# An antibody Fv against an RNA-binding protein from Candidatus Bathyarchaeota

The target is an RNA-binding protein from an unclassified Candidatus Bathyarchaeota organism.

Target sequence: MAELRESLGLDLEEFFGTKPRIELLETRDCEVFLSNGKAVLLRMDDNIVPTLLFDEYLPLLPRVVVDMGAIPHICNGADVMAPGILRVEGEFSKDDLVLVVDERHGRPLAVGRALTDSETVKSAKHGRVVKNLHYVGDKIWKTLKKI

Starting Fv, numbered sequentially along each chain: VH: DVQLQESGPSLVKPSQTLSLTCSVTGDSKKILGWSWIRKFPGNRLEYMGYVSRANVPFYNPSLKSRISITRDTSKNQYYLDLNSVTTEDTATYYCANFFLSYWGQGTLVTVSA VL: DIVLTQSPATLSVTPGNSVSLSCRASQSVDNKLHWYQQKSHESPRLLIKYASSLESGIPSRFSGSGSGTDFTLSINSVETEDFGMYFCQQSQYTLPTFGGGTKLEIK

Modelled complex:
């Protein structure tokens, strides 16, 4: 609980009430935190990352909106490249979590970590700008859908 | 503890922009976002919208063309702008945190010619 | 929008007696239903979150129950400071909505 507050600035009791039933599911690649049976957070190495099922938290994240051509690559695990970005919504610094969304409907595609700040991303013409941590269709996603 | 206090004009003329400020003191670094809510005469509460700590807004669709919620991180201040007001916008306006667990004292804004 | 219907609109009670206030949602809100008290000239005060979780600092005579569409706020042995307005609020959907309120008044 204290580690989650420090890393993400959140308290699970604020989202789910007092004394939520917290479960830890260990997988080959990460630890999954469940609150009242819902997969909300992942621990993968040194990263604590919200799952793409944590609907209450994801809307609060800054967004990187990608074009339709980038979607297959991101949903296959690719990092987000500057040419694939249409716009940035909100503000972030290097190493902040960002939500990668599609251009048509704003649907979450991935949770990533910014490799530079949002102002630099807005002007970047080349290079990797967001590290892909967790995306629709990855091994973790498929595991979470079975729970 | 977190404390929120609204400030701004108490009287606004029709067609003008209503502008309010929410000042936040205390342990504000734990707040994920800031909300505005209003209470009409007759005790009806309406959620107006929020801005997240990452400066990502959400607006009530009924207000979307008229509302802006912004923040100044250097001052711990959060702002409501409501354009083109009418007498139907007369209400008590509250700021609150994202979870609606900490509320300001509220400020009555009357829209009248 | 999710409509929350509170009943009764007004509830008169003698201090010391117990009461229950009802909130009904037009669609399921699971357990994401919260209760507020608002006294005259004050801001709303959160009492119960997530249907049944008592907020820190709230007297134990307050309790909440229900899930889905039907919710109840109970006050055991009403005290004089409990008179005022009570609102329910849902957070299941992106746009939070509030009930019309129940006025708790002295009989």
């Amino acid at each position: 609980m204290a580690e989650l507050r420090e890393s993400l600035g959140l308290d699970l009791e604020e989202f789910f009430g007092t004394k939520p039933r917290i479960e830890l599911l260990e997988t080959r690649d990460c630890e999954v935190f469940l609150s009242n049976g819902k997969a909300v957070l992942l621990r993968m190495d040194d990263n604590i990352v919200p799952t793409l099922l944590f609907d209450e938290y994801l809307p609060l994240l800054p967004r990187v909106v990608v074009d339709m051509g980038a979607i297959p690559h991101i949903c296959n695990g690719a990092d987000v490249m500057a040419p694939g970005i249409l716009r940035v919504e909100g503000e972030f610094s290097k190493d902040d979590l960002v939500l990668v969304v599609d251009e048509r409907h704003g649907r979450p595609l991935a949770v990533g970590r910014a490799l530079t700040d949002s102002e630099t991303v807005k002007s970047a013409k080349h290079g990797r700008v967001v590290k892909n941590l967790h995306y629709v269709g990855d091994k973790i996603w498929k595991t979470l859908k079975k729970i | 503890d977190v404390q929120l206090q609204e400030s701004g004009p108490s009287l606004v003329k029709p067609s003008q922009t209503l502008s309010l400020t929410c000042s936040v003191t205390g342990d504000s670094k734990k707040i994920l976002g800031w909300s505005w809510i209003r209470k009409f005469p007759g005790n009806r509460l309406e959620y107006m919208g929020y801005v997240s700590r990452a400066n990502v807004p959400f607006y009530n669709p009924s207000l979307k063309s008229r509302i802006s919620i912004t923040r100044d991180t250097s001052k711990n201040q959060y702002y409501l702008d409501l354009n083109s007001v009418t007498t139907e916008d007369t209400a008590t306006y509250y700021c609150a945190n994202f979870f609606l667990s900490y509320w300001g004292q509220g400020t009555l804004v009357t829209v009248s010619a | 929008d999710i409509v929350l219907t509170q009943s009764p609109a007004t509830l008169s009670v003698t201090p010391g007696n117990s009461v229950s206030l009802s909130c009904r949602a037009s669609q399921s809100v699971d357990n994401k239903l919260h209760w507020y008290q608002q006294k005259s000239h004050e801001s709303p005060r959160l009492l119960i979150k997530y249907a049944s979780s008592l907020e820190s600092g709230i007297p134990s005579r307050f309790s909440g129950s229900g899930s889905g569409t039907d919710f109840t706020l109970s006050i055991n042995s009403v005290e004089t400071e409990d008179f005022g307005m009570y609102f329910c609020q849902q957070s299941q959907y992106t746009l939070p909505t509030f009930g019309g309120g129940t006025k708790l008044e002295i009989k």

Every structure and binding effect described here is a computational prediction, not a measurement.

## Contacts with Glu56 and Arg5

The first step is light-chain Lys32Leu, in CDR-L1. The lysine packs against target Glu56 and forms a salt bridge with it, though it also lies near the like-charged target Lys38. In a word, the prediction is worse, and by a wide margin. No reliable pose emerges. Leucine cannot pair with a carboxylate, which suggests that the salt bridge is worth more than any repulsion costs.

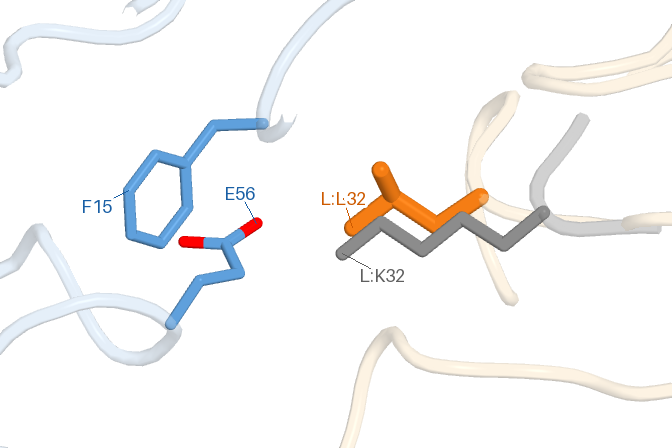
Light-chain Lys32Leu near target Phe15 and Glu56, with the old side chain gray, the new one orange and target residues blue. Throughout, dashed lines are the polar contacts of just the one model drawn; the text goes by what most predictions agree on, which may be fewer bonds.

Next comes heavy-chain Lys30Arg, in CDR-H1, where the lysine only grazes target Arg5. Predicted engagement with the target improves. The arginine packs against Arg5, perhaps because flat guanidinium groups can stack despite sharing a charge. Arg30 is carried forward into the best design so far.

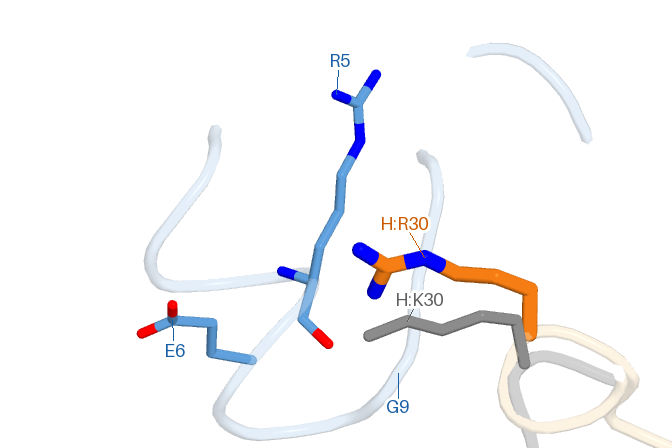
Heavy-chain Lys30Arg beside target Arg5, Glu6 and Gly9.

## Around target residues 14 to 18 and Leu60

Light-chain Tyr50Trp changes a CDR-L2 residue that lies along target Glu14, Phe15, Phe16 and Gly17 and hydrogen bonds to the backbone of the first two. When you put it into the binder, predicted affinity roughly holds. Tryptophan packs on target Glu13, Glu14 and Gly17 without those hydrogen bonds, and light-chain Lys32 stops packing on target Glu56. The broader ring may make up for the losses, but without a gain, tyrosine stays.

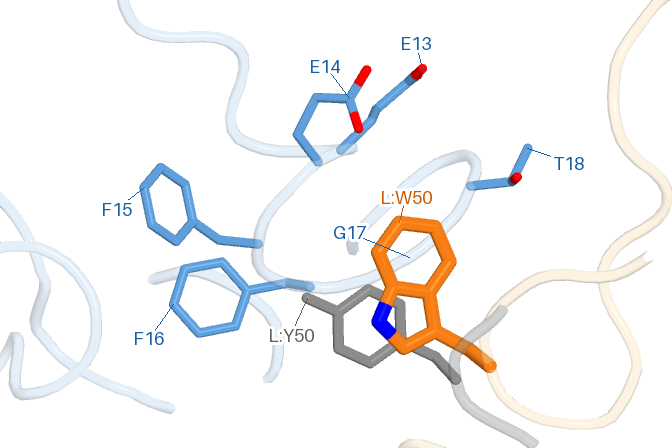
Light-chain Tyr50Trp along target Glu13 through Thr18.

The other chain has its own Tyr50, in CDR-H2, resting against target Leu60. The heavy-chain Tyr50Val mutant is expected to bind far less avidly than the best design so far. The model cannot place it with confidence. Valine is probably too short to reach Leu60, and may also support the neighboring loops less well.

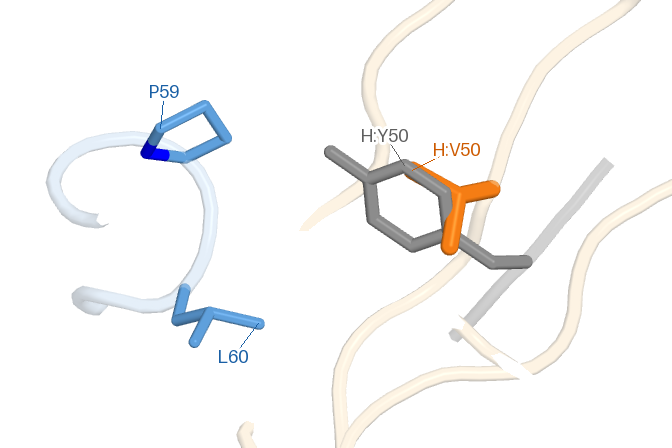
Heavy-chain Tyr50Val near target Pro59 and Leu60.

Heavy-chain Phe99Ile replaces a CDR-H3 ring that packs on target Glu14 and Phe15. It would seem to leave predicted affinity lower. Isoleucine touches the same two residues, but the heavy chain's other contacts shift. Its Arg30 moves from target Arg5 to Asp11, its Tyr50 trades packing on Leu60 for a hydrogen bond to the Pro59 backbone, its Arg53 loses a bond to the Leu8 backbone, and its Asn97 gains one to Glu14. A branched side chain likely seats the binder differently from a flat ring.

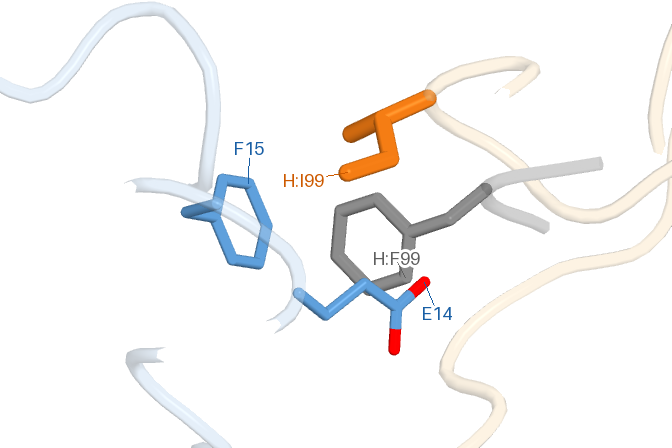
Heavy-chain Phe99Ile against target Glu14 and Phe15.

In the best design so far, light-chain Ser53 of CDR-L2 merely brushes target Gly17 and Thr18. With light-chain Ser53Lys, computed affinity drops sharply. There is no dependable pose to inspect. Lysine may be too long for the space, or its charge may be unwelcome near target Lys19. Even a lightly engaged position can be selective.

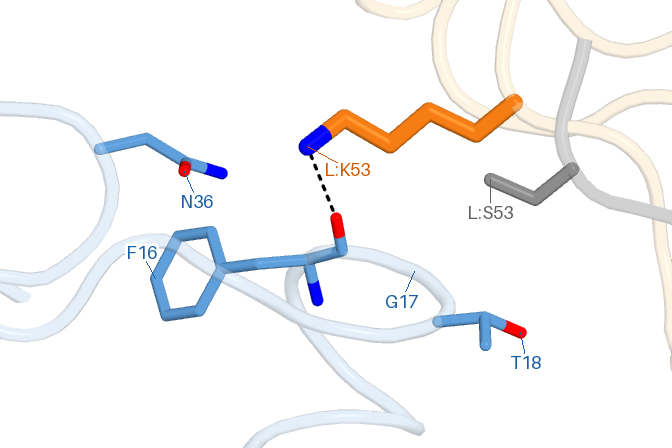
Light-chain Ser53Lys near target Phe16, Gly17, Thr18 and Asn36.

Heavy-chain Leu32Tyr alters a CDR-H1 residue nestled among target Leu10, Phe15, Tyr57 and Leu60. The predicted verdict is much worse. Tyrosine keeps most of that packing and hydrogen bonds to the backbone of target Gly9 and Asp11, but it leaves Tyr57. Heavy-chain Arg30 also loses target Arg5, while heavy-chain Tyr50 loses its packing on Leu60 and heavy-chain Ser52 its bond to that residue's backbone. The larger side chain probably pries its neighbors away from this hydrophobic patch.

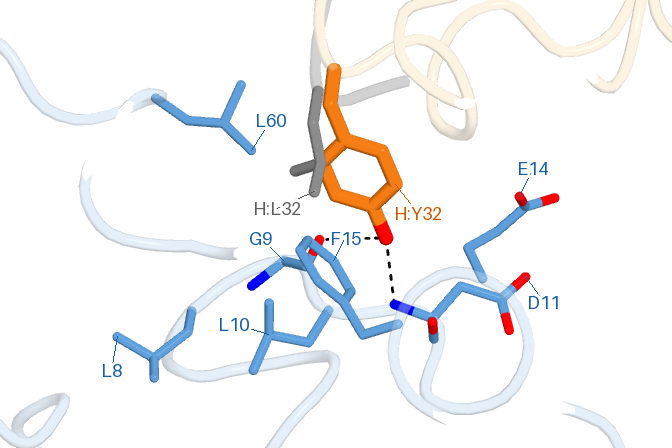
Heavy-chain Leu32Tyr among target Gly9, Leu10, Asp11, Phe15 and Leu60.

## CDR-H2 and CDR-L2 against the target's loops

Heavy-chain Ala54Ile enlarges a CDR-H2 residue that touches target Pro62 and shares a backbone-to-backbone hydrogen bond with target Glu91. Modelled engagement is greatly reduced. No convincing pose results, so the cause is uncertain. Isoleucine branches right beside the backbone and might disturb the loop shape that this hydrogen bond needs.

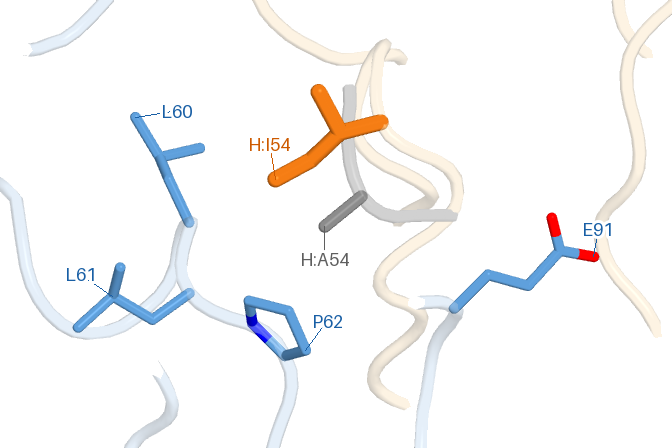
Heavy-chain Ala54Ile near target Leu60, Leu61, Pro62 and Glu91.

Light-chain Tyr50Lys returns to the ring that covers target Glu14 through Gly17 and bonds to the backbone there. With this mutation in the binder, predicted affinity falls steeply. Lysine bonds to the target Phe15 backbone and gains a salt bridge with Glu56, but the packing disappears. Heavy-chain Arg30, Tyr50 and Arg53 also lose their contacts with target Arg5, Leu60 and Leu8, respectively. Since tryptophan is tolerated, a broad aromatic face seems to be what this position needs.

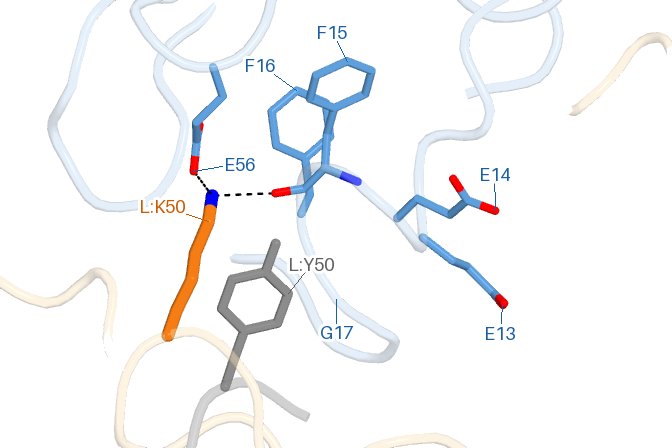
Light-chain Tyr50Lys beside target Glu13 through Gly17 and Glu56.

Heavy-chain Ala54Phe again replaces the alanine that touches target Pro62 and bonds to the Glu91 backbone. This mutant should, by prediction, bind more avidly than the best design so far. Phenylalanine preserves both contacts and adds packing on target Leu61. Aromatic rings often sit well against proline, and this one apparently fits where isoleucine does not. Phe54 is carried forward with Arg30.

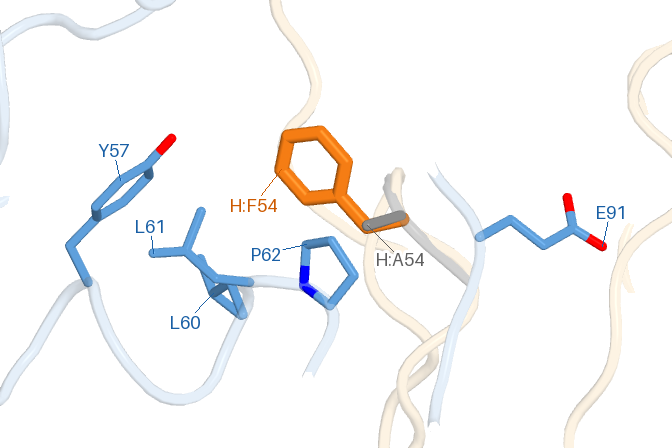
Heavy-chain Ala54Phe near target Tyr57, Leu61, Pro62 and Glu91.

Light-chain Ser53Asp acts on a serine that is scarcely in contact with target Thr18. It appears to leave computed affinity higher. Aspartate packs on Thr18 and hydrogen bonds to both its side chain and its backbone. A short, negative hydrogen-bond acceptor seems to suit this loop, consistent with the poor showing of lysine. Asp53 joins the best design so far.

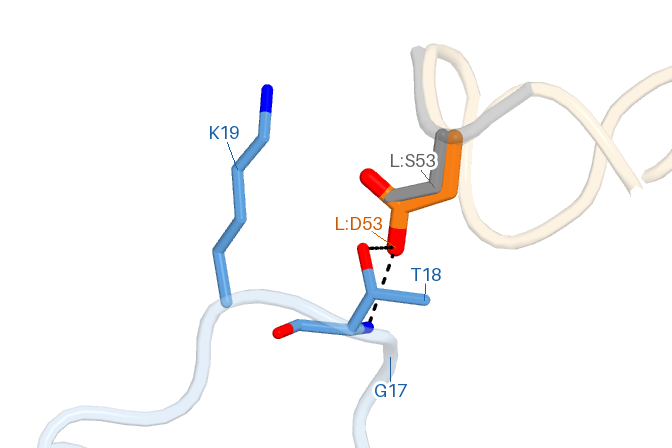
Light-chain Ser53Asp beside target Gly17, Thr18 and Lys19.

## The heavy chain at Pro62 and Phe15

Heavy-chain Phe54Tyr adds a hydroxyl to the ring that packs on target Leu61 and Pro62, at the position bonded to the Glu91 backbone. Predicted affinity about matches that of the best design so far. All three contacts persist and the hydroxyl finds no partner, so the ring presumably does the work. Phenylalanine stays.

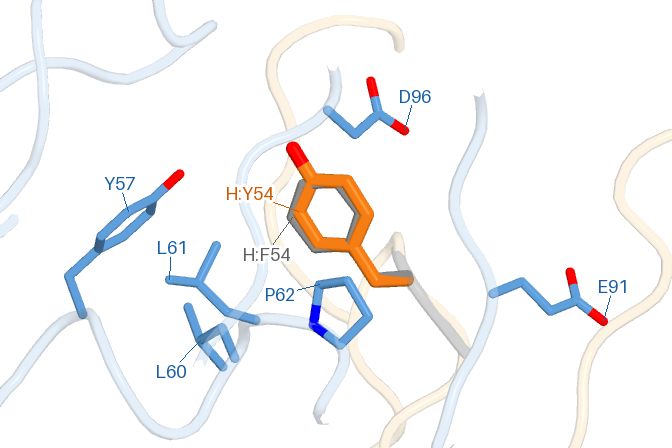
Heavy-chain Phe54Tyr near target Leu61, Pro62, Glu91 and Asp96.

Heavy-chain Phe54Lys swaps that same ring on target Leu61 and Pro62 for a flexible, charged side chain. In short, it is predicted to be far worse. Lysine keeps the contacts with Pro62 and Glu91 and forms a salt bridge with target Asp96, but gives up Leu61. Heavy-chain Tyr50 and Ser52 lose their packing and hydrogen bond, respectively, at target Leu60, while heavy-chain Tyr50 bonds to the Pro59 backbone and heavy-chain Val56 meets Pro62. Reaching the new charge partner may pull the loop off Leu60.

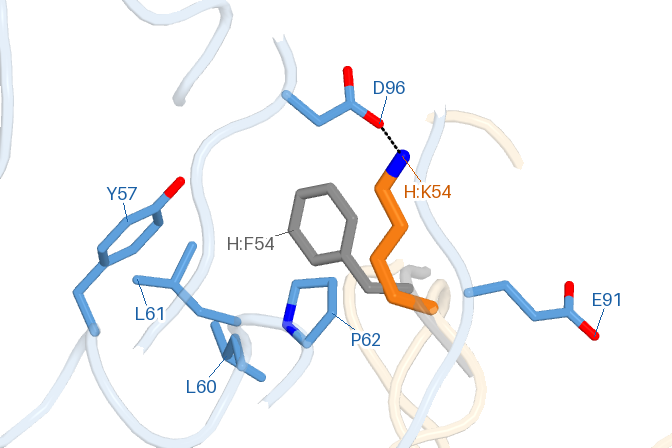
Heavy-chain Phe54Lys near target Leu60, Leu61, Pro62 and Asp96.

Heavy-chain Phe99Tyr adds a hydroxyl to the ring lying on target Glu14 and Phe15. Predicted engagement declines severely. Tyrosine retains both contacts, packs on target Glu56 and bonds to its backbone. Elsewhere, heavy-chain Val56 gains contact with target Pro62, and light-chain Asp53 loses its bond to the Thr18 side chain. Making room for the hydroxyl may shift the binder, though these changes do not fully explain so large a drop.

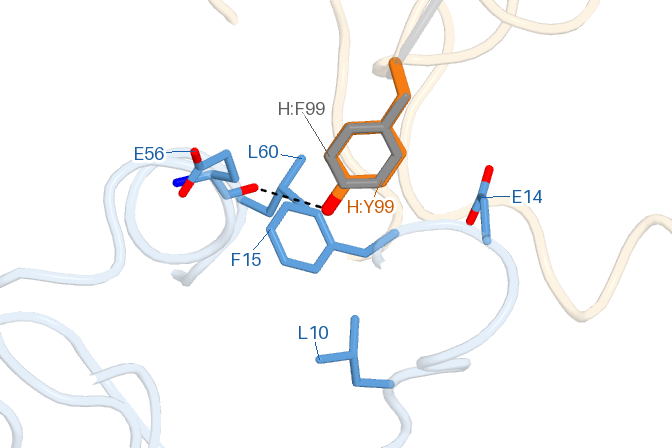
Heavy-chain Phe99Tyr near target Glu14, Phe15 and Glu56, with the old binder laid onto the new pose.

Heavy-chain Phe99Val puts a small branched side chain in place of the ring on target Glu14 and Phe15. With it, expected affinity falls. Valine reaches only Glu14. Light-chain Tyr50 and Asp53 stop packing on target Glu14 and Thr18, respectively, although heavy-chain Leu32 picks up Gly9. Taken with isoleucine and tyrosine, this suggests a site closely matched to an unsubstituted phenyl ring.

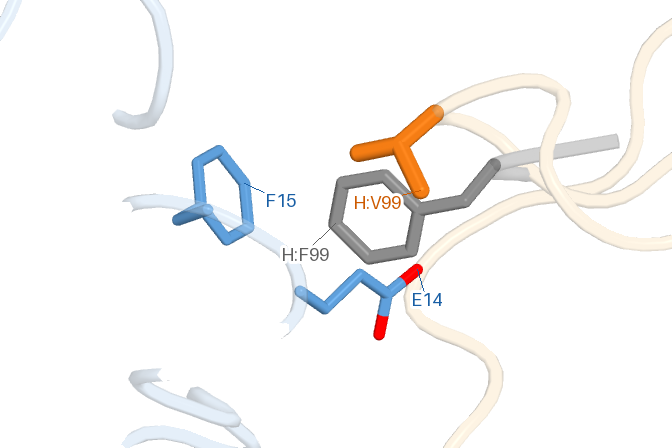
Heavy-chain Phe99Val against target Glu14 and Phe15.

Heavy-chain Phe54Leu keeps a hydrophobic side chain at the position that covers target Leu61 and Pro62 and bonds to the Glu91 backbone. The mutant is predicted to bind much less avidly than the best design so far. It yields no trustworthy pose. Unlike isoleucine, leucine does not branch beside the backbone, so that feature cannot explain both results. More likely, the site accepts a small methyl group or a flat ring but accommodates bulky aliphatic groups poorly.

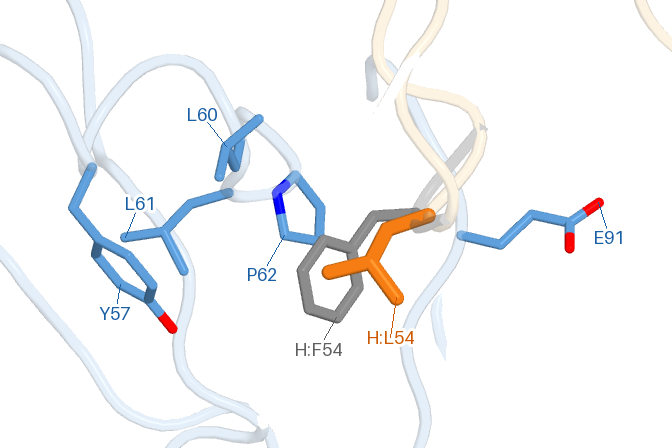
Heavy-chain Phe54Leu near target Tyr57, Leu61, Pro62 and Glu91.

## The assembled interface

The best design overall carries heavy-chain Lys30Arg, heavy-chain Ala54Phe and light-chain Ser53Asp. It is predicted to bind far better than the starting Fv, and its interface is modelled with confidence.

Final sequence: VH: DVQLQESGPSLVKPSQTLSLTCSVTGDSKRILGWSWIRKFPGNRLEYMGYVSRFNVPFYNPSLKSRISITRDTSKNQYYLDLNSVTTEDTATYYCANFFLSYWGQGTLVTVSA VL: DIVLTQSPATLSVTPGNSVSLSCRASQSVDNKLHWYQQKSHESPRLLIKYASDLESGIPSRFSGSGSGTDFTLSINSVETEDFGMYFCQQSQYTLPTFGGGTKLEIK

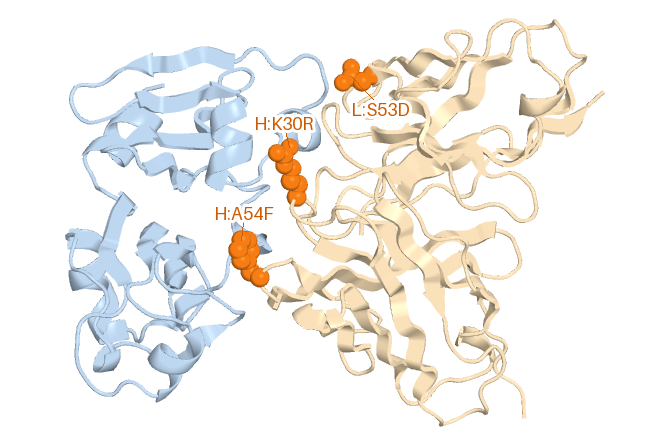
The final complex, with the target pale blue, the binder pale orange and side chains that differ from the start as orange spheres.

## What this target wants from a binder

The predictions favor hydrophobic cover for target Phe15 and Leu60, supplied by heavy-chain Leu32, Tyr50, Phe98 and Phe99. Of these, Leu32, Tyr50 and Phe99 each outperform every replacement tried. Target Leu61 and Pro62 favor phenylalanine or tyrosine at heavy-chain 54, and target Glu14 through Gly17 favor tyrosine or tryptophan at light-chain 50.

Around this core, the models favor light-chain Lys32 paired with target Glu56 and light-chain Asp53 bonded to target Thr18. They also retain hydrogen bonds from heavy-chain Ser52 to the target Leu60 backbone and from heavy-chain Phe54 and Asn55 to target Glu91. Arginine is preferred to lysine at heavy-chain 30, though in the final model it is only a like-charged neighbor of target Arg5, so the reason remains uncertain.

The predictions argue against trading interface rings for aliphatic side chains or lysine, putting tyrosine at heavy-chain 32 or 99, removing the charge at light-chain 32, and placing lysine at light-chain 53. On this surface, a new salt bridge or hydrogen bond does not appear to repay the loss of well-fitted packing.